Client: A loop tyrosine, flanked by a leucine and a glutamate, marks this site on a bacterial inorganic diphosphatase.

The target sequence is: MADLTTLPHHLDSARQSCRAIVETPRGRRSKFDYDPESGLFELGGLLAEGMAFPLDFGFVPSTLGEDGDPLDVLVLTDEPTFVGCLLTVRLLGVMEAEQTEDGRTARNDRLLAVAESSYLYEKISHVDQLPGAVVEQLQQFFVNYNAAKGKQFEVLAVRGPGRAAELVRQGSEALRRKQAGH

The starting minibinder is: SPEEEERKKANAKVFNAFLDVFMAALKKGGEKAKEVAKELQVFRADMAKRSPSLLKHFDIIFGQ

The two are predicted to dock like this:
């Protein structure tokens, strides 16, 4: 079975673009998570009533975060995508964040991006070009999402697309080091 | 369809033009940003007339 986490990320530092794979489309209450062993997207749970994913949510392939999973990304799309959708995105920024569970804290950043094919957002290249309400809603969503699971989520900073691209590069290098040093 | 694609592009141009004006006002701050904020409901009504998709994007961007 093909492992989607091994697809090339196609980071282009000059354009600040890369690939993403959608796990849970915007508007879904059902959370889907990619399972590399089965090659399927697994129903990982249900959000509390009244909650839904605010944007398409997925990961950047061929990256490694502190939590051992690929880096997470939230994508602005003109239309919601679907589970397993591969697309090219332009990075807008990152919510640098930490998750705490049972006294253990790890980085749990959320990249922010827009679909490269977007007509609605074609002139947006930086998270600062969007009203603050966008980031505030995303922060609130993840605080509430994690709290429902007994976890604390805290946003440390919101940074621009250059930092987002650097995190993708660092995640790619971290994965390469892990694979080389096993 | 070709007709649907043209409608989507036309609607996107209207949304993009408004977002462009709004971003410019935010960059200037103060009175200019407040002027645009007063017009948000008028623009929201226009987006609603055009399509549910545009209204949804308006609400995502401007915090509904």
């Amino acid at each position: 079975m093909a492992d989607l986490t091994t697809l090339p990320h196609h980071l282009d530092s000059a354009r600040q673009s890369c690939r993403a794979i959608v796990e849970t489309p915007r508007g879904r209450r059902s959370k889907f998570d990619y399972d590399p062993e089965s090659g399927l997207f697994e129903l990982g749970g249900l959000l509390a009533e009244g909650m839904a994913f605010p944007l398409d949510f997925g990961f950047v392939p061929s990256t490694l975060g502190e939590d051992g999973d690929p880096l997470d990304v939230l994508v602005l799309t003109d239309e919601p995508t679907f589970v397993g959708c591969l697309l090219t995105v332009r990075l807008l920024g990152v919510m640098e964040a930490e998750q705490t569970e049972d006294g253990r804290t790890a980085r749990n950043d959320r990249l922010l991006a827009v679909a490269e094919s977007s007509y609605l957002y074609e002139k947006i290249s930086h998270v600062d070009q969007l009203p603050g309400a966008v980031v505030e809603q995303l922060q609130q969503f993840f605080v509430n999402y994690n709290a429902a699971k007994g976890k604390q989520f805290e946003v440390l900073a919101v940074r621009g697309p250059g930092r987002a691209a650097e995190l993708v590069r660092q995640g790619s290098e971290a994965l390469r080091r892990k694979q080389a040093g096993h | 369809s070709p007709e649907e694609e043209e409608r989507k592009k036309a609607n996107a141009k209207v949304f993009n033009a408004f977002l462009d004006v709004f971003m410019a006002a935010l960059k200037k701050g103060g009175e200019k940003a407040k002027e645009v904020a007063k017009e948000l409901q008028v623009f929201r009504a226009d987006m609603a007339k055009r399509s549910p998709s545009l209204l949804k994007h308006f609400d995502i961007i401007f915090g509904q």

How do they meet?

Consultant: That tyrosine is the target's Y121, and binder residues F15, H57 and I61 gather around it. Binder helix 1 runs along target Y119 to I124, while helix 3 reaches target D78 and P131. Every structure and every verdict on binding here is computed, not measured. Each round is compared with the incumbent, the best design so far.

Client: What do S53V and I60E, both in helix 3, do?

Consultant: The variant ranks far worse. S53 only grazes target D78 and E79, while I60 rests on target R26 and hydrogen-bonds through its backbone to Q137. The variant has no reliable pose, so neither edit can be singled out.

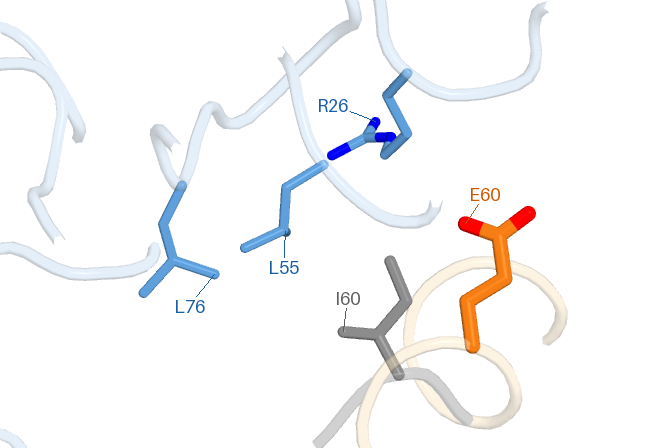
I60E near target R26, L55 and L76, with the old side chain gray, the new one orange and target residues blue. Each close-up shows one of several predicted models, with close polar atoms joined by dashes; the text counts only contacts that most of the models share.

Client: And M23Q in helix 1 with H57Y in helix 3?

Consultant: They are expected to reduce affinity greatly. M23 lies against target Q129. H57 nestles among target D78, L120 and Y121, hydrogen-bonding to Y121 and the backbone of T77 and D78. The new contacts are uncertain, but tyrosine may be too large for that niche.

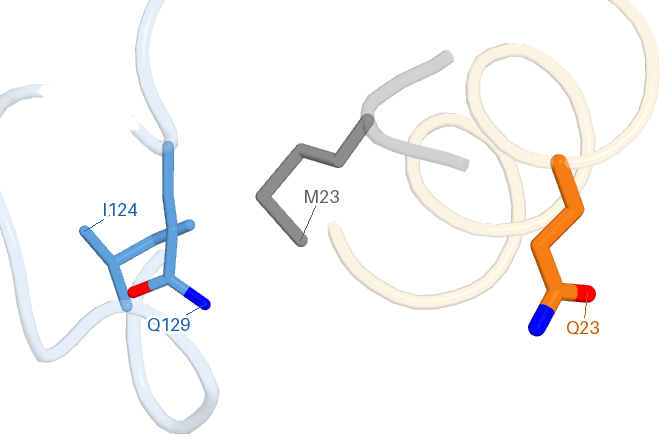
M23Q, overlaid on the incumbent's pose, with target I124 and Q129.

Client: How about F22M in helix 1 with I60R?

Consultant: This also ranks far worse, and cannot be placed with confidence. It gives up the ring that meets target P131, and may put a positive charge near target R26. Either could hurt.

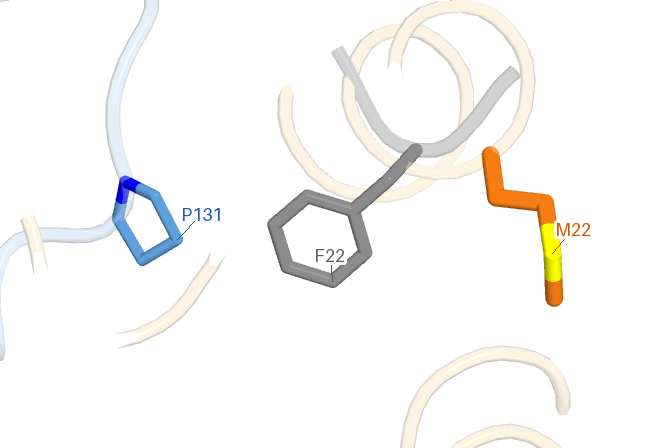
F22M, superimposed on the incumbent's pose, beside target P131.

Client: What happens with M23L and, in helix 2, G30E?

Consultant: The design ranks far better and becomes the incumbent. L23 keeps methionine's contact with target Q129 and adds I124, a natural partner for a branched hydrocarbon. G30 has no lasting contact, whereas E30 hydrogen-bonds to the backbone of target G132. Both edits may contribute.

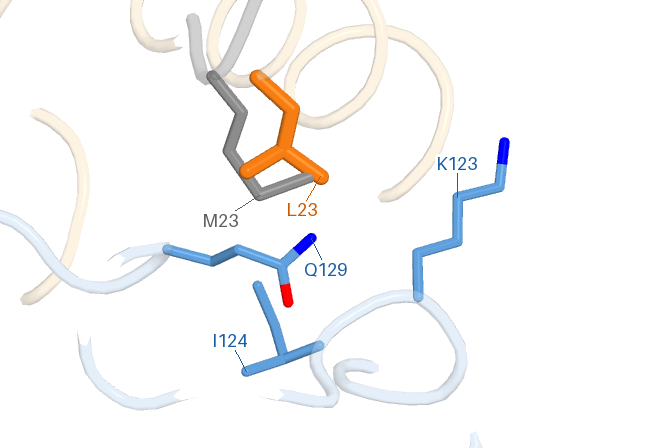
M23L with target K123, I124 and Q129.

Client: What about E30L with I61V?

Consultant: A large reduction in affinity is expected, and no dependable pose emerges. Leucine's side chain cannot make the hydrogen bond to target G132, and valine, a carbon smaller than isoleucine, may fill the space by target Y121 and P131 less well.

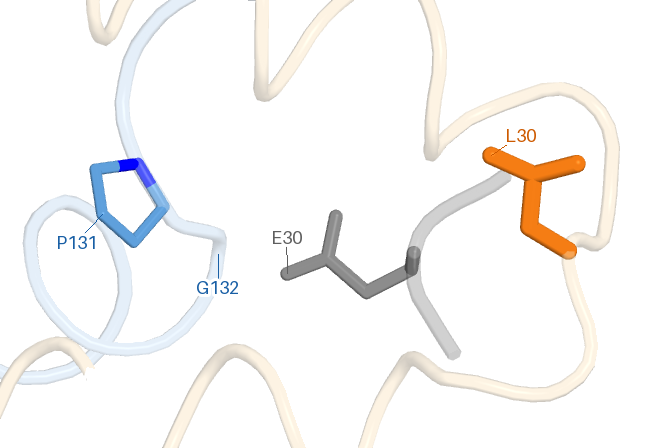
E30L, overlaid on the incumbent's pose, near target P131 and G132.

Client: How do N16Q and D20Y in helix 1 fare?

Consultant: They rank far worse. N16 hydrogen-bonds to the backbone of target Y119 and touches K123, with which binder D20 forms a salt bridge. The variant's placement is unclear, but tyrosine removes the charge, and the longer glutamine may misalign the amide.

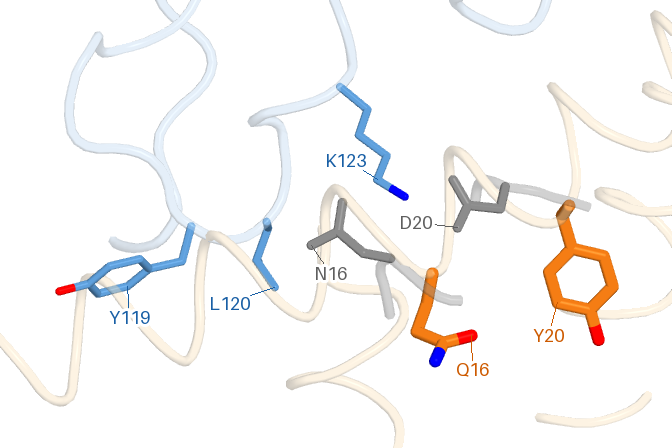
N16Q and D20Y, set on the incumbent's pose, with target Y119, L120 and K123.

Client: And N16F with L26G, in the same helix?

Consultant: Again the ranking is far worse, with no trustworthy pose. Phenylalanine lacks the amide that bonds to target Y119. Glycine removes the side chain lying on target Q129 and may also loosen the helix.

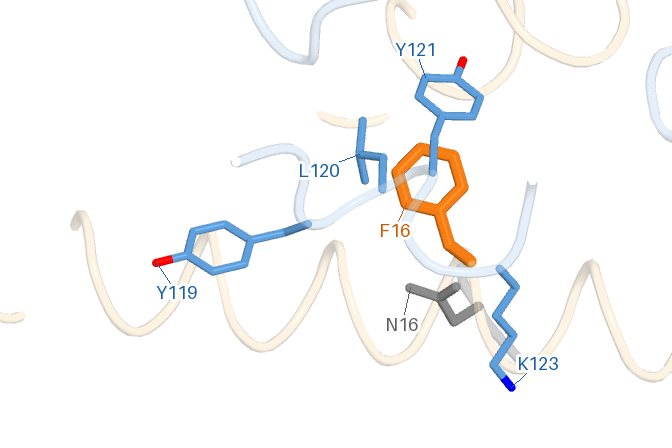
N16F, overlaid on the incumbent's pose, among target Y119, L120, Y121 and K123.

Client: What comes of L19S in helix 1 with E30H?

Consultant: The pair is expected to reduce affinity sharply. L19 covers target I124, a job that small, polar serine probably does poorly, and histidine may not reach target G132 as glutamate does. The new geometry is unresolved.

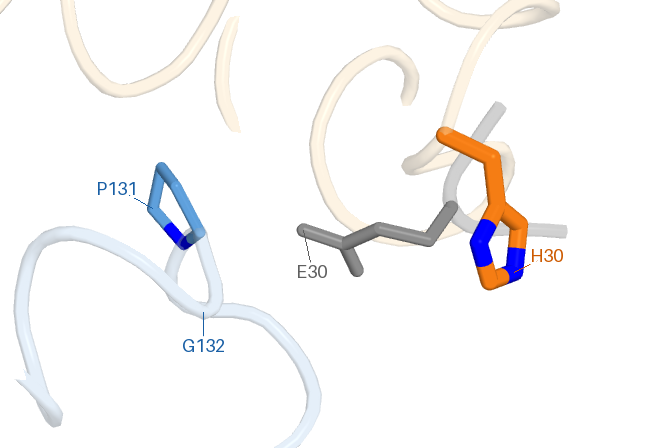
E30H, superimposed on the incumbent's pose, beside target P131 and G132.

Client: How does the round with F15L in helix 1 and I61R go?

Consultant: It ranks far worse. F15 sits on target L120 and Y121, and I61 on Y121 and P131. No firm pose is available, but losing a ring and adding a charge plausibly disrupts this hydrophobic cluster.

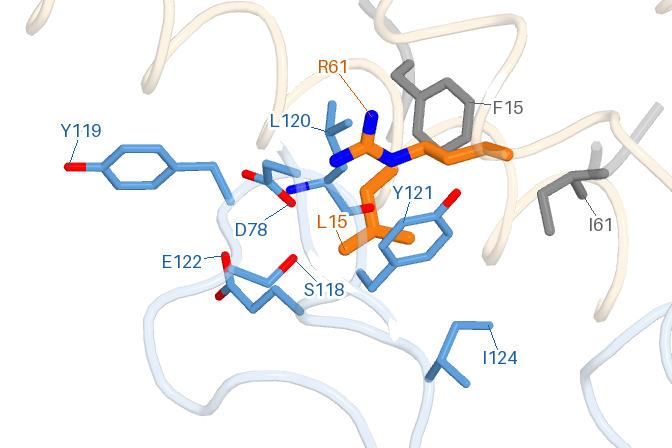
F15L and I61R, set on the incumbent's pose, with target residues including L120, Y121 and I124.

Client: What about E5L in helix 1 and K56W in helix 3?

Consultant: These are expected to enhance affinity, and both carry forward. K56 has no persistent partner, but W56 spreads over target R26, L55 and L76, where a broad ring suits both arginine and leucine. L5 stays against target Y119 without glutamate's hydrogen bond. Elsewhere, binder L54 gains target L120, while binder N16 leaves K123 and S53 loses its bonds to D78 and E79. The added packing seems to outweigh the losses.

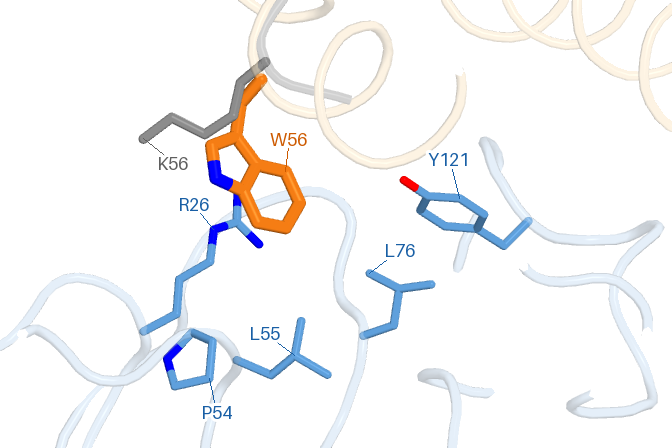
K56W with target R26, P54, L55, L76 and Y121.

Client: And A12Y in helix 1 with W56E?

Consultant: That ranks far worse. E56 forms a salt bridge with target R26 but lets go of L55 and L76, suggesting that charge is a poor substitute for nonpolar cover. Y12 adds target L120 to alanine's contact with Y119, yet binder L5 and K9 come off Y119, perhaps through crowding.

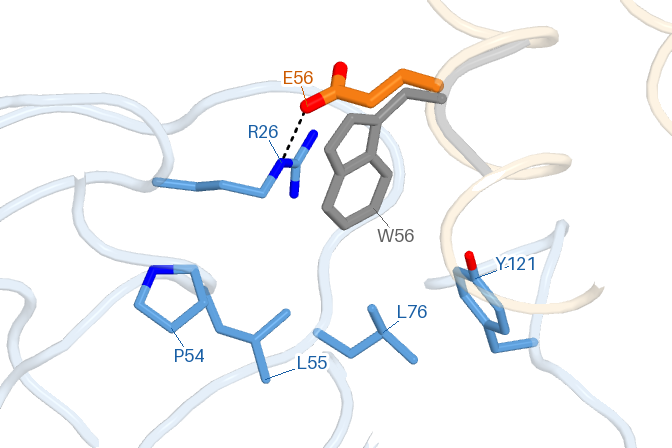
W56E with target R26, P54, L55, L76 and Y121.

Client: Where do L5F and F22L land?

Consultant: They rank far worse than the incumbent. F5 meets target Y119 as leucine does, but L22 loses phenylalanine's hold on target P131. That is the likelier cause, although the edits are not separated.

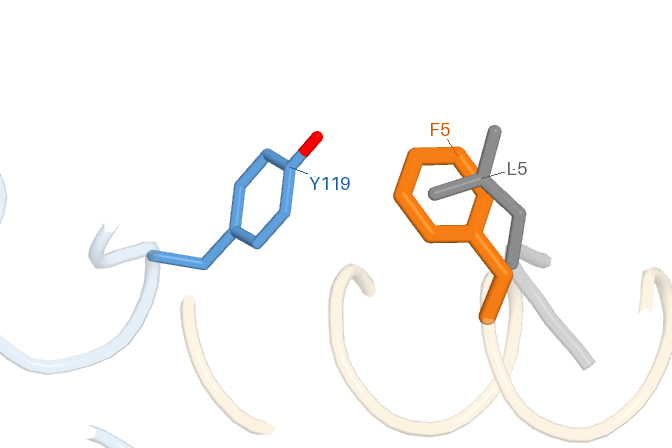
L5F beside target Y119.

Client: What do N11F and L26P in helix 1 do?

Consultant: Affinity is expected to be much reduced. F11 settles on target L120, which N11 only brushes, but P26 loses leucine's contact with Q129. Binder L23 also leaves target I124, and E30 loses its bond to G132, consistent with proline distorting the helix.

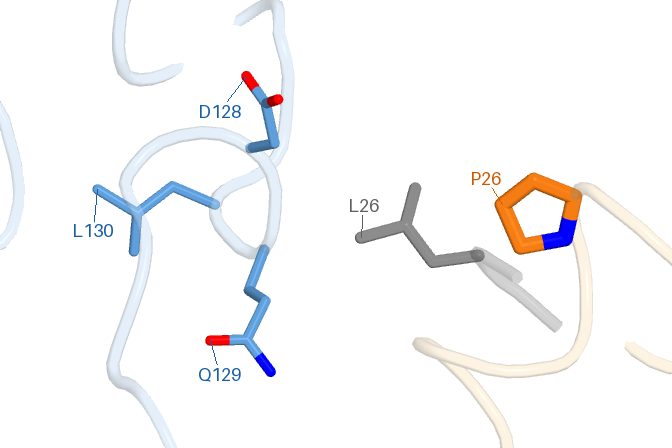
L26P near target D128, Q129 and L130.

Client: How about K9R in helix 1 with F15A?

Consultant: This variant ranks far worse. R9 loses lysine's contact with target Y119, and A15 keeps L120 but no longer reaches Y121. Binder N16 trades its bond to target Y119 for one to E122, while binder L5 and L23 slip off Y119 and I124, respectively. The F15 ring may help seat the whole helix.

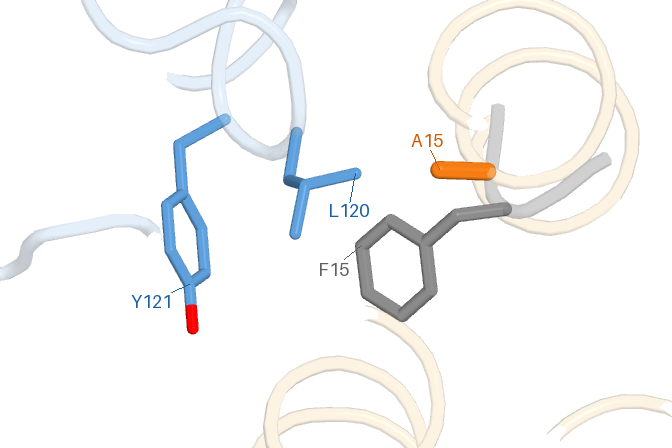
F15A with target L120 and Y121.

Client: And F22Y with I60L?

Consultant: The design ranks better, and both edits stay. In the incumbent, I60 only skims target Y121, P131, V134 and Q137, whereas L60 presses against V134, perhaps because its branching fits better. Y22 makes only faint contact with Q129 and P131, less than F22 has with P131, so its contacts explain no gain. Binder N16 and L23 pick up target K123, and S53 regains its bond to the D78 backbone, though binder L54 leaves L120.

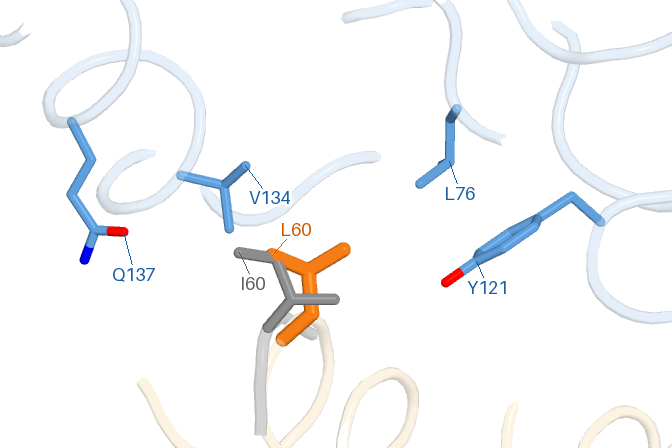
I60L among target L76, Y121, V134 and Q137.

Client: Which design is best overall?

Consultant: The one carrying E5L, F22Y, M23L, G30E, K56W and I60L. It ranks far better than the start, and its interface is predicted with confidence.

Its sequence is: SPEELERKKANAKVFNAFLDVYLAALKKGEEKAKEVAKELQVFRADMAKRSPSLLWHFDLIFGQ

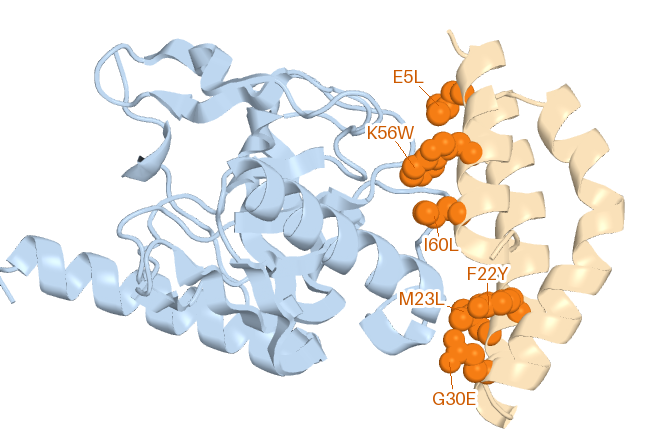
The final complex, with the target pale blue, the binder pale orange and side chains that differ from the start as orange spheres.

Client: So what does this target want from a binder?

Consultant: The predictions favor broad hydrophobic contact supported by polar bonds, though paired edits make each position's share an inference. On the binder, that means F15 and I61 around target Y121, leucines at 19, 23 and 26 along target I124 and Q129, tryptophan at 56 over target R26 and L76, and leucine at 60 against target V134. An aromatic ring seems preferred at 22.

The favored polar partners are binder H57 for target T77, D78 and Y121, N16 for the Y119 backbone, D20 for K123, and E30 for the G132 backbone. The predictions argue against charges at binder positions 60 and 61, glutamate at 56, smaller side chains at 15, 19 and 61, glycine or proline at 26, and bulky replacements at 12, 16, 20 and 57.